Engineer: The target is a bacterial thioredoxin: MAENVLEFTDANFQSEVLEASEPVLVDFWAPWCGPCKMMMPTIEEIASDYSGRVRVGKLNTDENPGIASASSISAIPTVKLYKGGQVVETFVGVTPKERFAASLDSQL

The starting binder is a nanobody: EVQLVESGGGLVQPGRSLTLSCAASGFSISDYSMGWYRQAPGKQRELVAAIDDKMTAYADSVKGRFTISRDNAKNSIYLQMNSLRPEDTALYYCAAVPLTSDGFYWGQGTQVTVSS

Where is the site?

Analyst: It spans target helix residues G34, P35, K37, M38, M39, P41, T42, E45 and K97, and loop residues W32, C33, I76, V94 and P96. Numbering runs sequentially along each chain, with no antibody scheme. All structures and binding outcomes here are computed, not measured.

Engineer: The starting nanobody is the current lead. Should A50V/V97L/F104I go into affinity maturation?

Analyst: No; it is predicted to undermine binding. The mutant enlarges hydrophobic side chains in the binder's CDR2 and CDR3 loops and removes a CDR3 aromatic ring. Neither design has a reliable pose, so contacts cannot explain the loss.

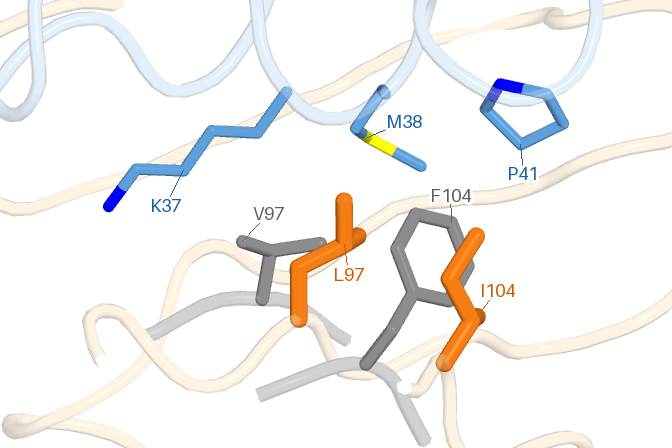
V97L and F104I, with old side chains gray, new ones orange, and target K37, M38 and P41 blue. Here and below, any dashes link polar atoms that lie close in one sampled model; the text goes by what most predictions agree on, which may be fewer bonds.

Engineer: Does V97F enhance binding?

Analyst: No, it reduces predicted binding. A compact, branched CDR3 side chain becomes a bulky ring, but the binder's placement is too uncertain to say what that ring meets.

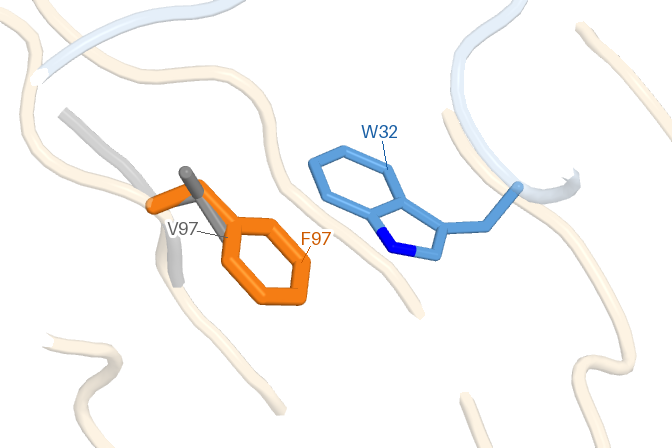
V97F near target W32, with the old binder overlaid on the new pose.

Engineer: If the current lead acquires A50W/V97E, which way does binding move?

Analyst: Downward, by prediction. CDR2 gains a large aromatic and CDR3 a negative charge. With no dependable pose before or after, the cause stays open.

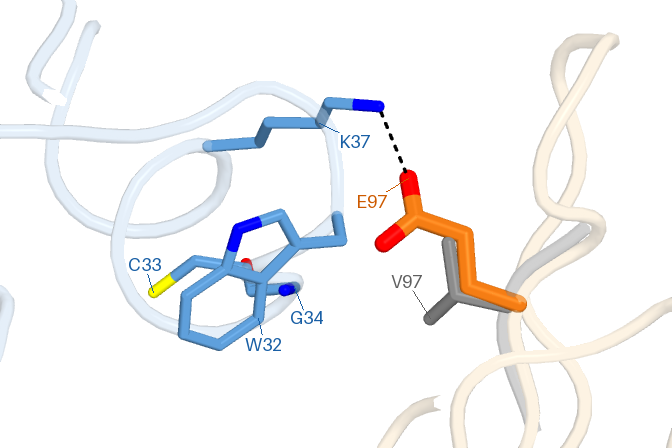
V97E near target W32, C33, G34 and K37, with the old binder overlaid on the new pose.

Engineer: Suppose I claim S33R makes a better binder. Do you agree?

Analyst: I disagree; it is expected to bind worse. A small CDR1 hydroxyl gives way to a long, positive side chain, and the pose remains unresolved. The starting design is still the current lead.

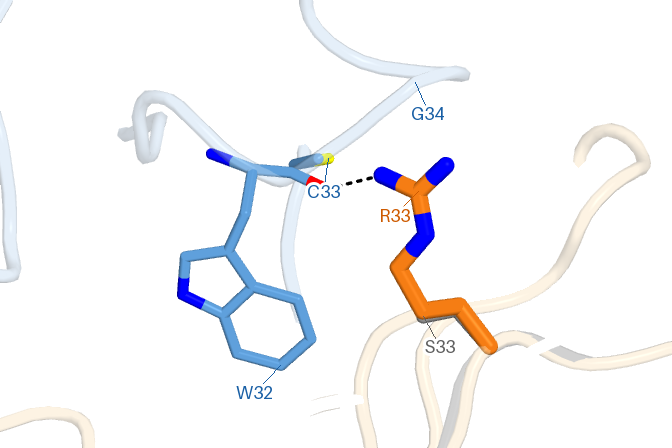
S33R near target W32, C33 and G34, with the old binder overlaid on the new pose.

Engineer: Does P98D improve binding, or is it a liability?

Analyst: It greatly improves predicted binding, and this mutant becomes the current lead. The binder now takes a well-defined pose, although its D98 makes no lasting contact with the target. Proline restricts the backbone, so replacing it may let CDR3 adopt a shape that fits.

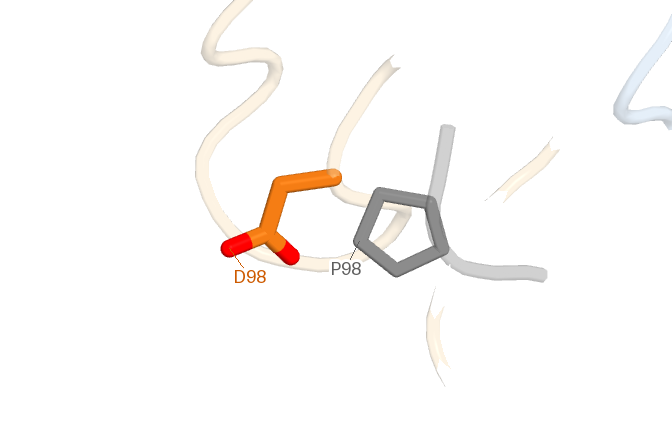
P98D, with no target residue close enough to be drawn.

Engineer: How does D98P/L99E change affinity?

Analyst: It lowers predicted affinity sharply. In the current lead, binder L99 hydrogen-bonds through its backbone to target K37, whereas the mutant cannot be placed reliably. The returning proline is a plausible cause, though this pair does not separate the substitutions.

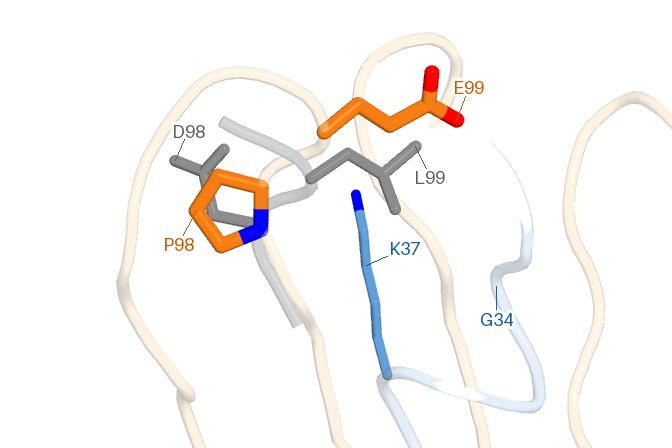
D98P and L99E near target G34 and K37.

Engineer: Should D52N/K54R/L99E be carried forward?

Analyst: Yes; the predicted gain is large, making this the current lead. In CDR2, N52 still rests against target G34, but its hydrogen bond moves from that residue's backbone to the backbone of target W32. Binder R54 lies against W32, which the lysine only grazes, and binder E99 keeps the backbone bond to target K37.

Binder S33 loses a hydrogen bond to target G34, and binder Y37 loses contact with target M38. Better engagement of the tryptophan may outweigh both, but the substitutions share the credit.

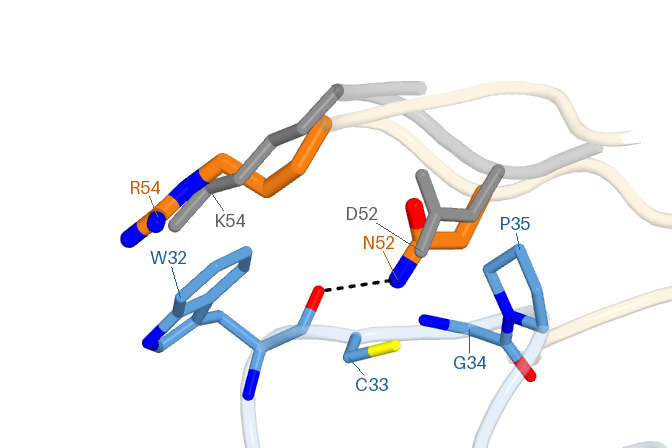
D52N and K54R near target W32, C33, G34 and P35.

Engineer: Does S33A/G35N enhance binding?

Analyst: No, modelled binding falls steeply. In the current lead, CDR1's S33 sits against target G34 and M38, and its G35 just brushes M38. The mutant has no trustworthy pose. Removing the hydroxyl could be responsible, as could adding a side chain where glycine has none.

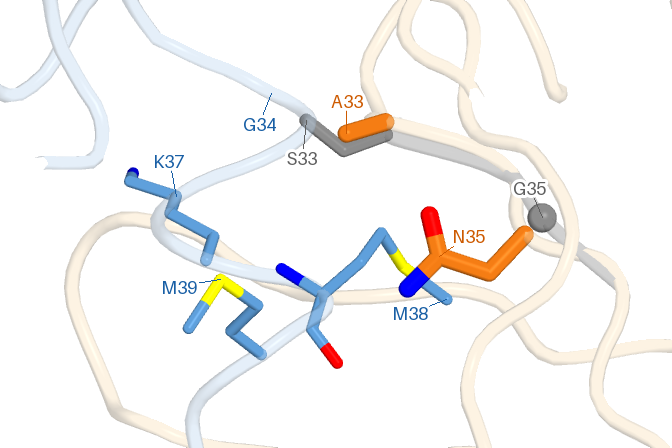
S33A and G35N overlaid on the earlier pose, near target G34, K37, M38 and M39.

Engineer: Which way does binding move with E99D/G103D?

Analyst: Upward, in the prediction, and this becomes the current lead. The shorter binder D99 keeps the backbone bond to target K37 and adds a salt bridge to it, while binder D102 loses its own bridge to that lysine. Binder Y37 gains a hydrogen bond to target T42. Aspartate at 99 may position the charge better, though an indirect effect of binder D103, which has no persistent contact, remains possible.

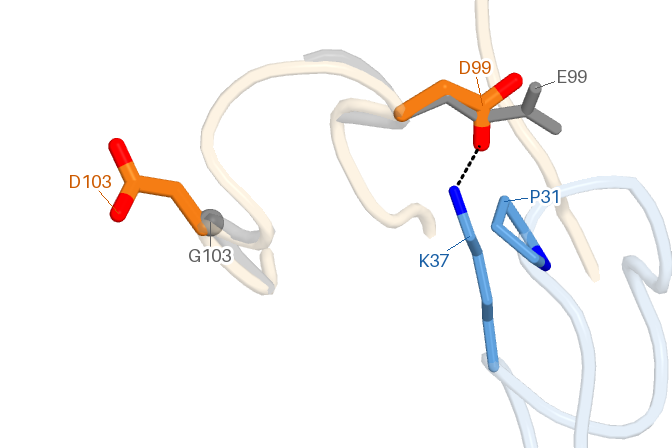
E99D and G103D near target P31 and K37.

Engineer: Claim: S33D beats the current lead. Agree or disagree?

Analyst: Disagree; it is predicted to bind far worse. Binder D33 stays against target G34 and gains a salt bridge to K37, but leaves M38. Binder V97 also loses contact with target K37, and binder Y37 its bond to target T42. A new salt bridge apparently cannot pay for disturbing the surrounding fit.

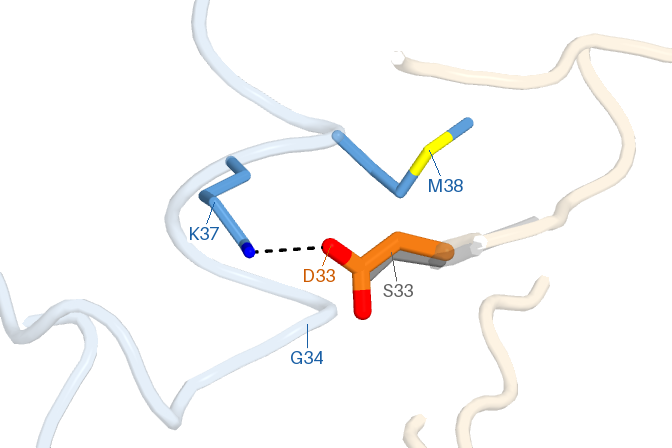
S33D near target G34, K37 and M38.

Engineer: Is S30T/N52D/D99L an improvement or a liability?

Analyst: A major predicted liability. Leucine at binder 99 keeps the backbone bond to target K37 but cannot form the salt bridge. Binder D52 bonds to the backbone of target G34 instead of W32, and binder M55 loses target W32 and C33. Binder position 30 has no stable contact either way. New contacts elsewhere, including binder Y37 and A95 against target M38, do not appear to compensate.

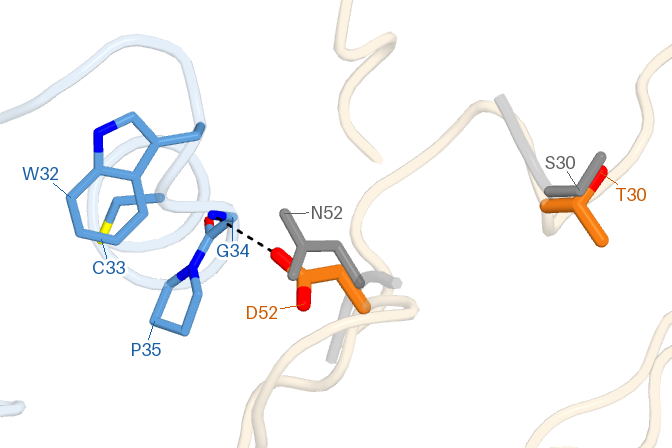
N52D and S30T with target W32, C33, G34 and P35.

Engineer: How does R54V change affinity?

Analyst: Predicted affinity is about unchanged, so the current lead keeps R54. Both side chains lie against target W32, which suggests that contact with the ring matters more here than positive charge.

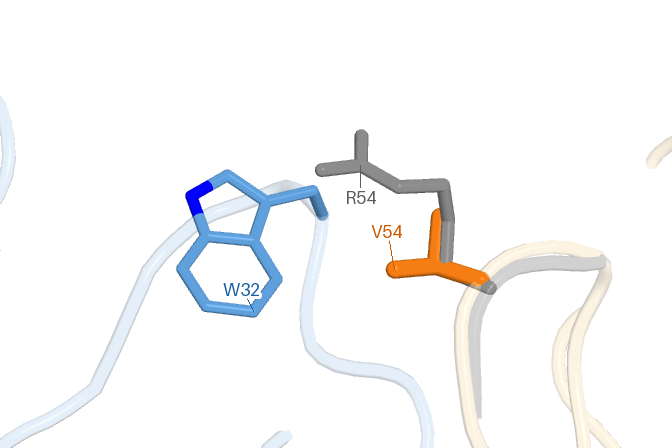
R54V beside target W32.

Engineer: Should Y58W/D99F/D102I go into affinity maturation?

Analyst: No; it is expected to undermine binding severely. In the current lead, Y58 skims target V94, D99 bridges to target K37, and D102 lightly touches that lysine. The mutant's pose is uncertain. Swapping two acids for hydrophobic groups beside a positive charge is a plausible cause, but the larger CDR2 ring may contribute.

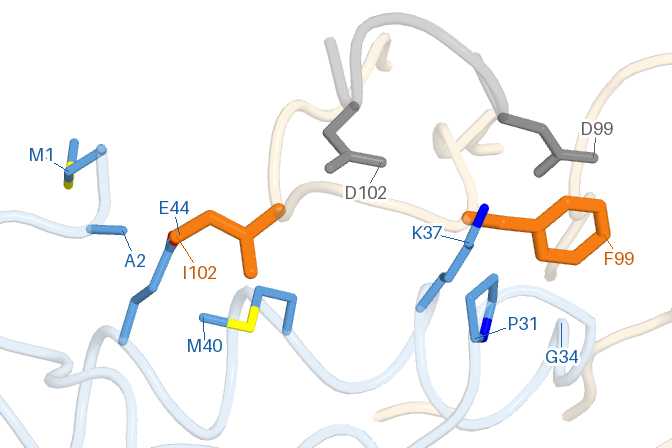
D99F and D102I overlaid on the earlier pose, with target residues including P31, G34, K37 and M40.

Engineer: Does A50V/M55F enhance binding?

Analyst: No, computed binding is much weaker. Binder V50 touches target P35 and M38 just as alanine does, while binder F55 keeps target W32 and P35 but loses C33. The hydrogen bonds from binder N52 to target W32 and binder Y37 to target T42 also disappear. Extra bulk in CDR2 may push its neighbours out of position.

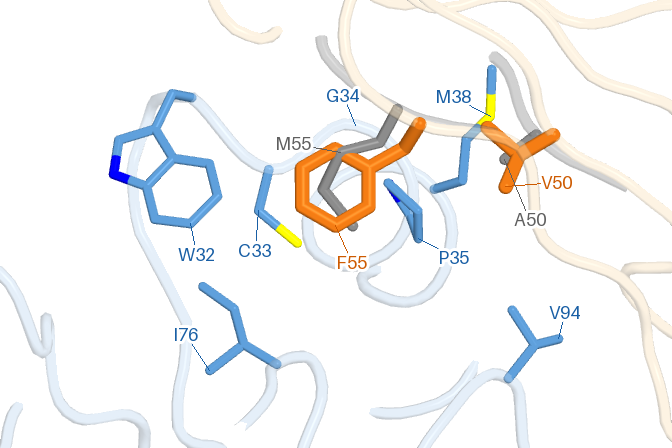
A50V and M55F with target residues including W32, C33, P35 and M38.

Engineer: If the current lead takes S33V/D98S, where does binding go?

Analyst: Far downward, by prediction. Binder V33 adds target K37 to its contacts with G34 and M38, and binder Y37 and A95 reach target M38, but Y37 loses its bond to target T42. Binder position 98 has no firm contact before or after. These changes do not readily explain so large a drop, and they show that more contact need not mean a better design.

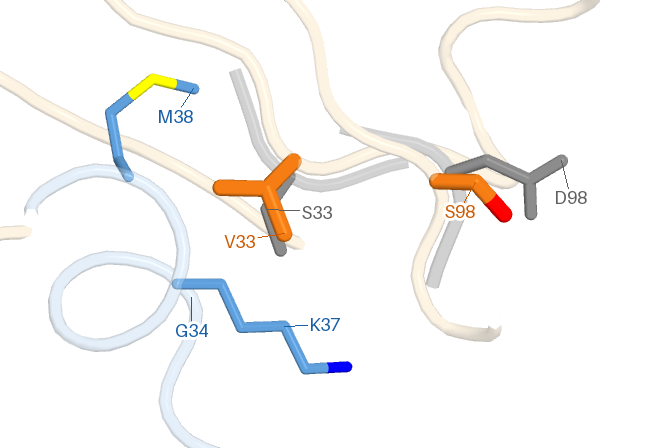
S33V and D98S with target G34, K37 and M38.

Engineer: Would you agree that N52D alone makes a better binder?

Analyst: No; it is predicted to bind worse. The hydrogen bond shifts from the backbone of target W32 to that of G34. Binder M55 loses target W32 and C33, and binder S33 loses target M38. This mutant isolates the value of asparagine, whose amide can donate a hydrogen bond to a backbone carbonyl, as charged aspartate cannot. That bond may help seat CDR2.

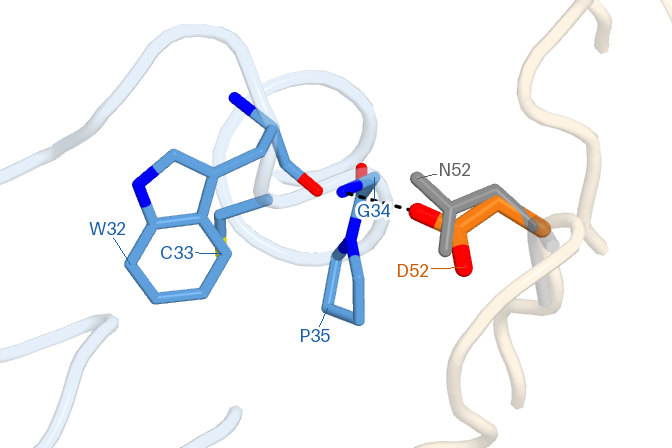
N52D near target W32, C33, G34 and P35.

Engineer: Does M55E/A57L help, or is it a liability?

Analyst: It is a serious liability in the model. Binder E55 retains only target P35, giving up W32 and C33. Binder L57 reaches beyond target P35 to P77 and V94, but binder S33 slips off target M38, and binder N52 off target G34. A carboxylate probably suits this nonpolar patch poorly, although the leucine may share the blame.

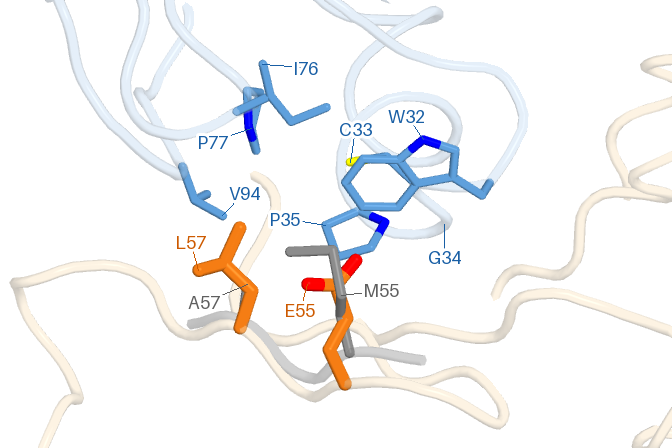
M55E and A57L with target residues including W32, C33, P35, P77 and V94.

Engineer: What does S33R/F104M do to affinity?

Analyst: It lowers predicted affinity greatly. The current lead tucks S33 against target G34 and M38 and lays F104 on target M38 and P41, while the mutant has no convincing pose. Arginine, also unfavorable alone in the starting design, may be too large here. The cost of losing the aromatic ring cannot be separated out.

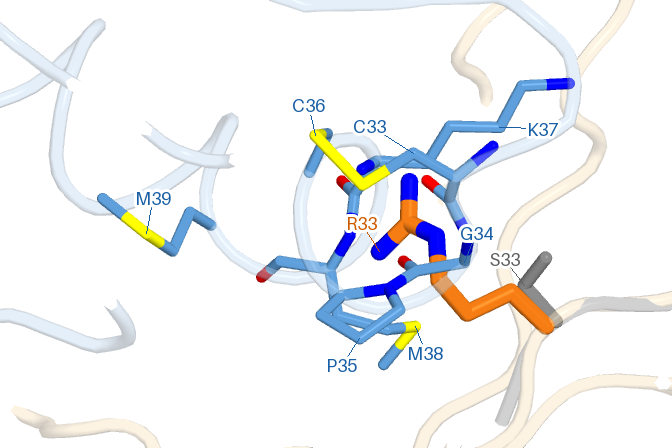
S33R overlaid on the earlier pose, with target residues including G34, K37 and M38.

Engineer: Should N52D/R54K/M55G be carried forward?

Analyst: No; predicted binding is far weaker. All three loosen the hold on target W32: binder D52 bonds to target G34 instead, binder K54 only grazes the ring, and binder G55 has no side chain to cover target W32, C33 and P35. The loss exceeds that of N52D alone, suggesting that the surrounding packing matters too.

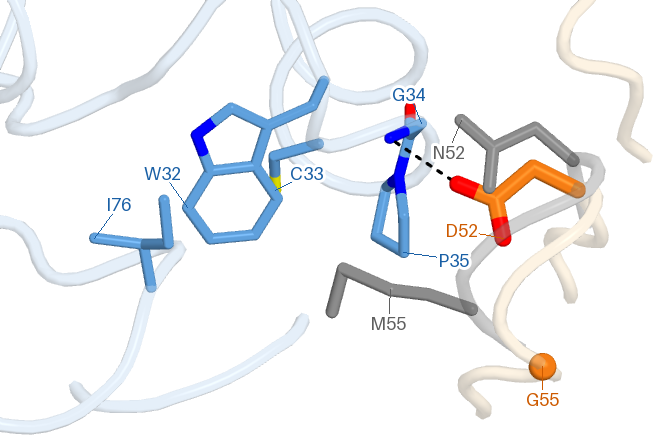
N52D and M55G near target W32, C33, G34, P35 and I76.

Engineer: Which design ranks highest overall?

Analyst: The current lead, which carries D52N/K54R/P98D/L99D/G103D relative to the start. It is predicted to bind far better, with a confidently modelled interface.

Its sequence is: EVQLVESGGGLVQPGRSLTLSCAASGFSISDYSMGWYRQAPGKQRELVAAINDRMTAYADSVKGRFTISRDNAKNSIYLQMNSLRPEDTALYYCAAVDDTSDDFYWGQGTQVTVSS

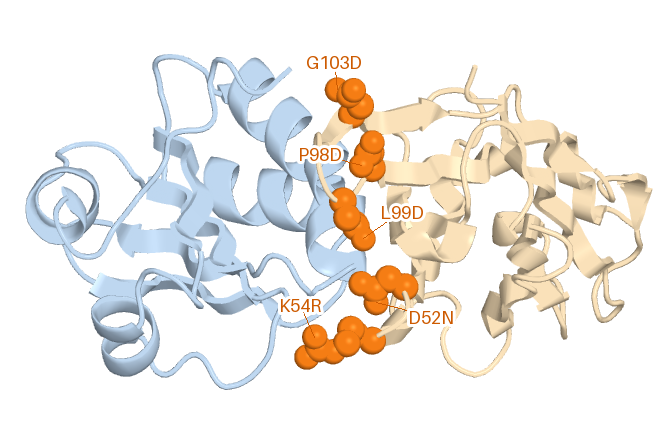
The final complex, with the target pale blue, the binder pale orange, and side chains that differ from the start as orange spheres.

Engineer: What does this target want from a binder?

Analyst: The predictions favor a CDR2 fitted closely around target W32 through P35. That means an amide at binder 52 to bond with the backbone, a flexible, nonpolar methionine at 55, and a side chain at 54 that lies against the tryptophan, whether arginine or valine. In CDR3, they favor aspartate over proline at 98, probably for loop shape, and the best design pairs D99 with target K37.

Small binder residues S33, A50 and A57 sit against the patch formed by target G34, P35 and M38. Hydrophobic binder residues extend the interface: V97 on target K37, L47 on target M38, M39 and V94, F104 on target M38 and P41, and W106 on target P41. In the framework, Y37 hydrogen-bonds to target M38 and T42, Q44 bonds to target K97, and R45 bridges to target E45, though no mutant tests those positions.

The predictions argue against proline at binder 98, aspartate at 52, and either charge at 33. On the less direct evidence of combined substitutions, they also discourage extra bulk at 50, replacing M55 or F104, and hydrophobic side chains at 99.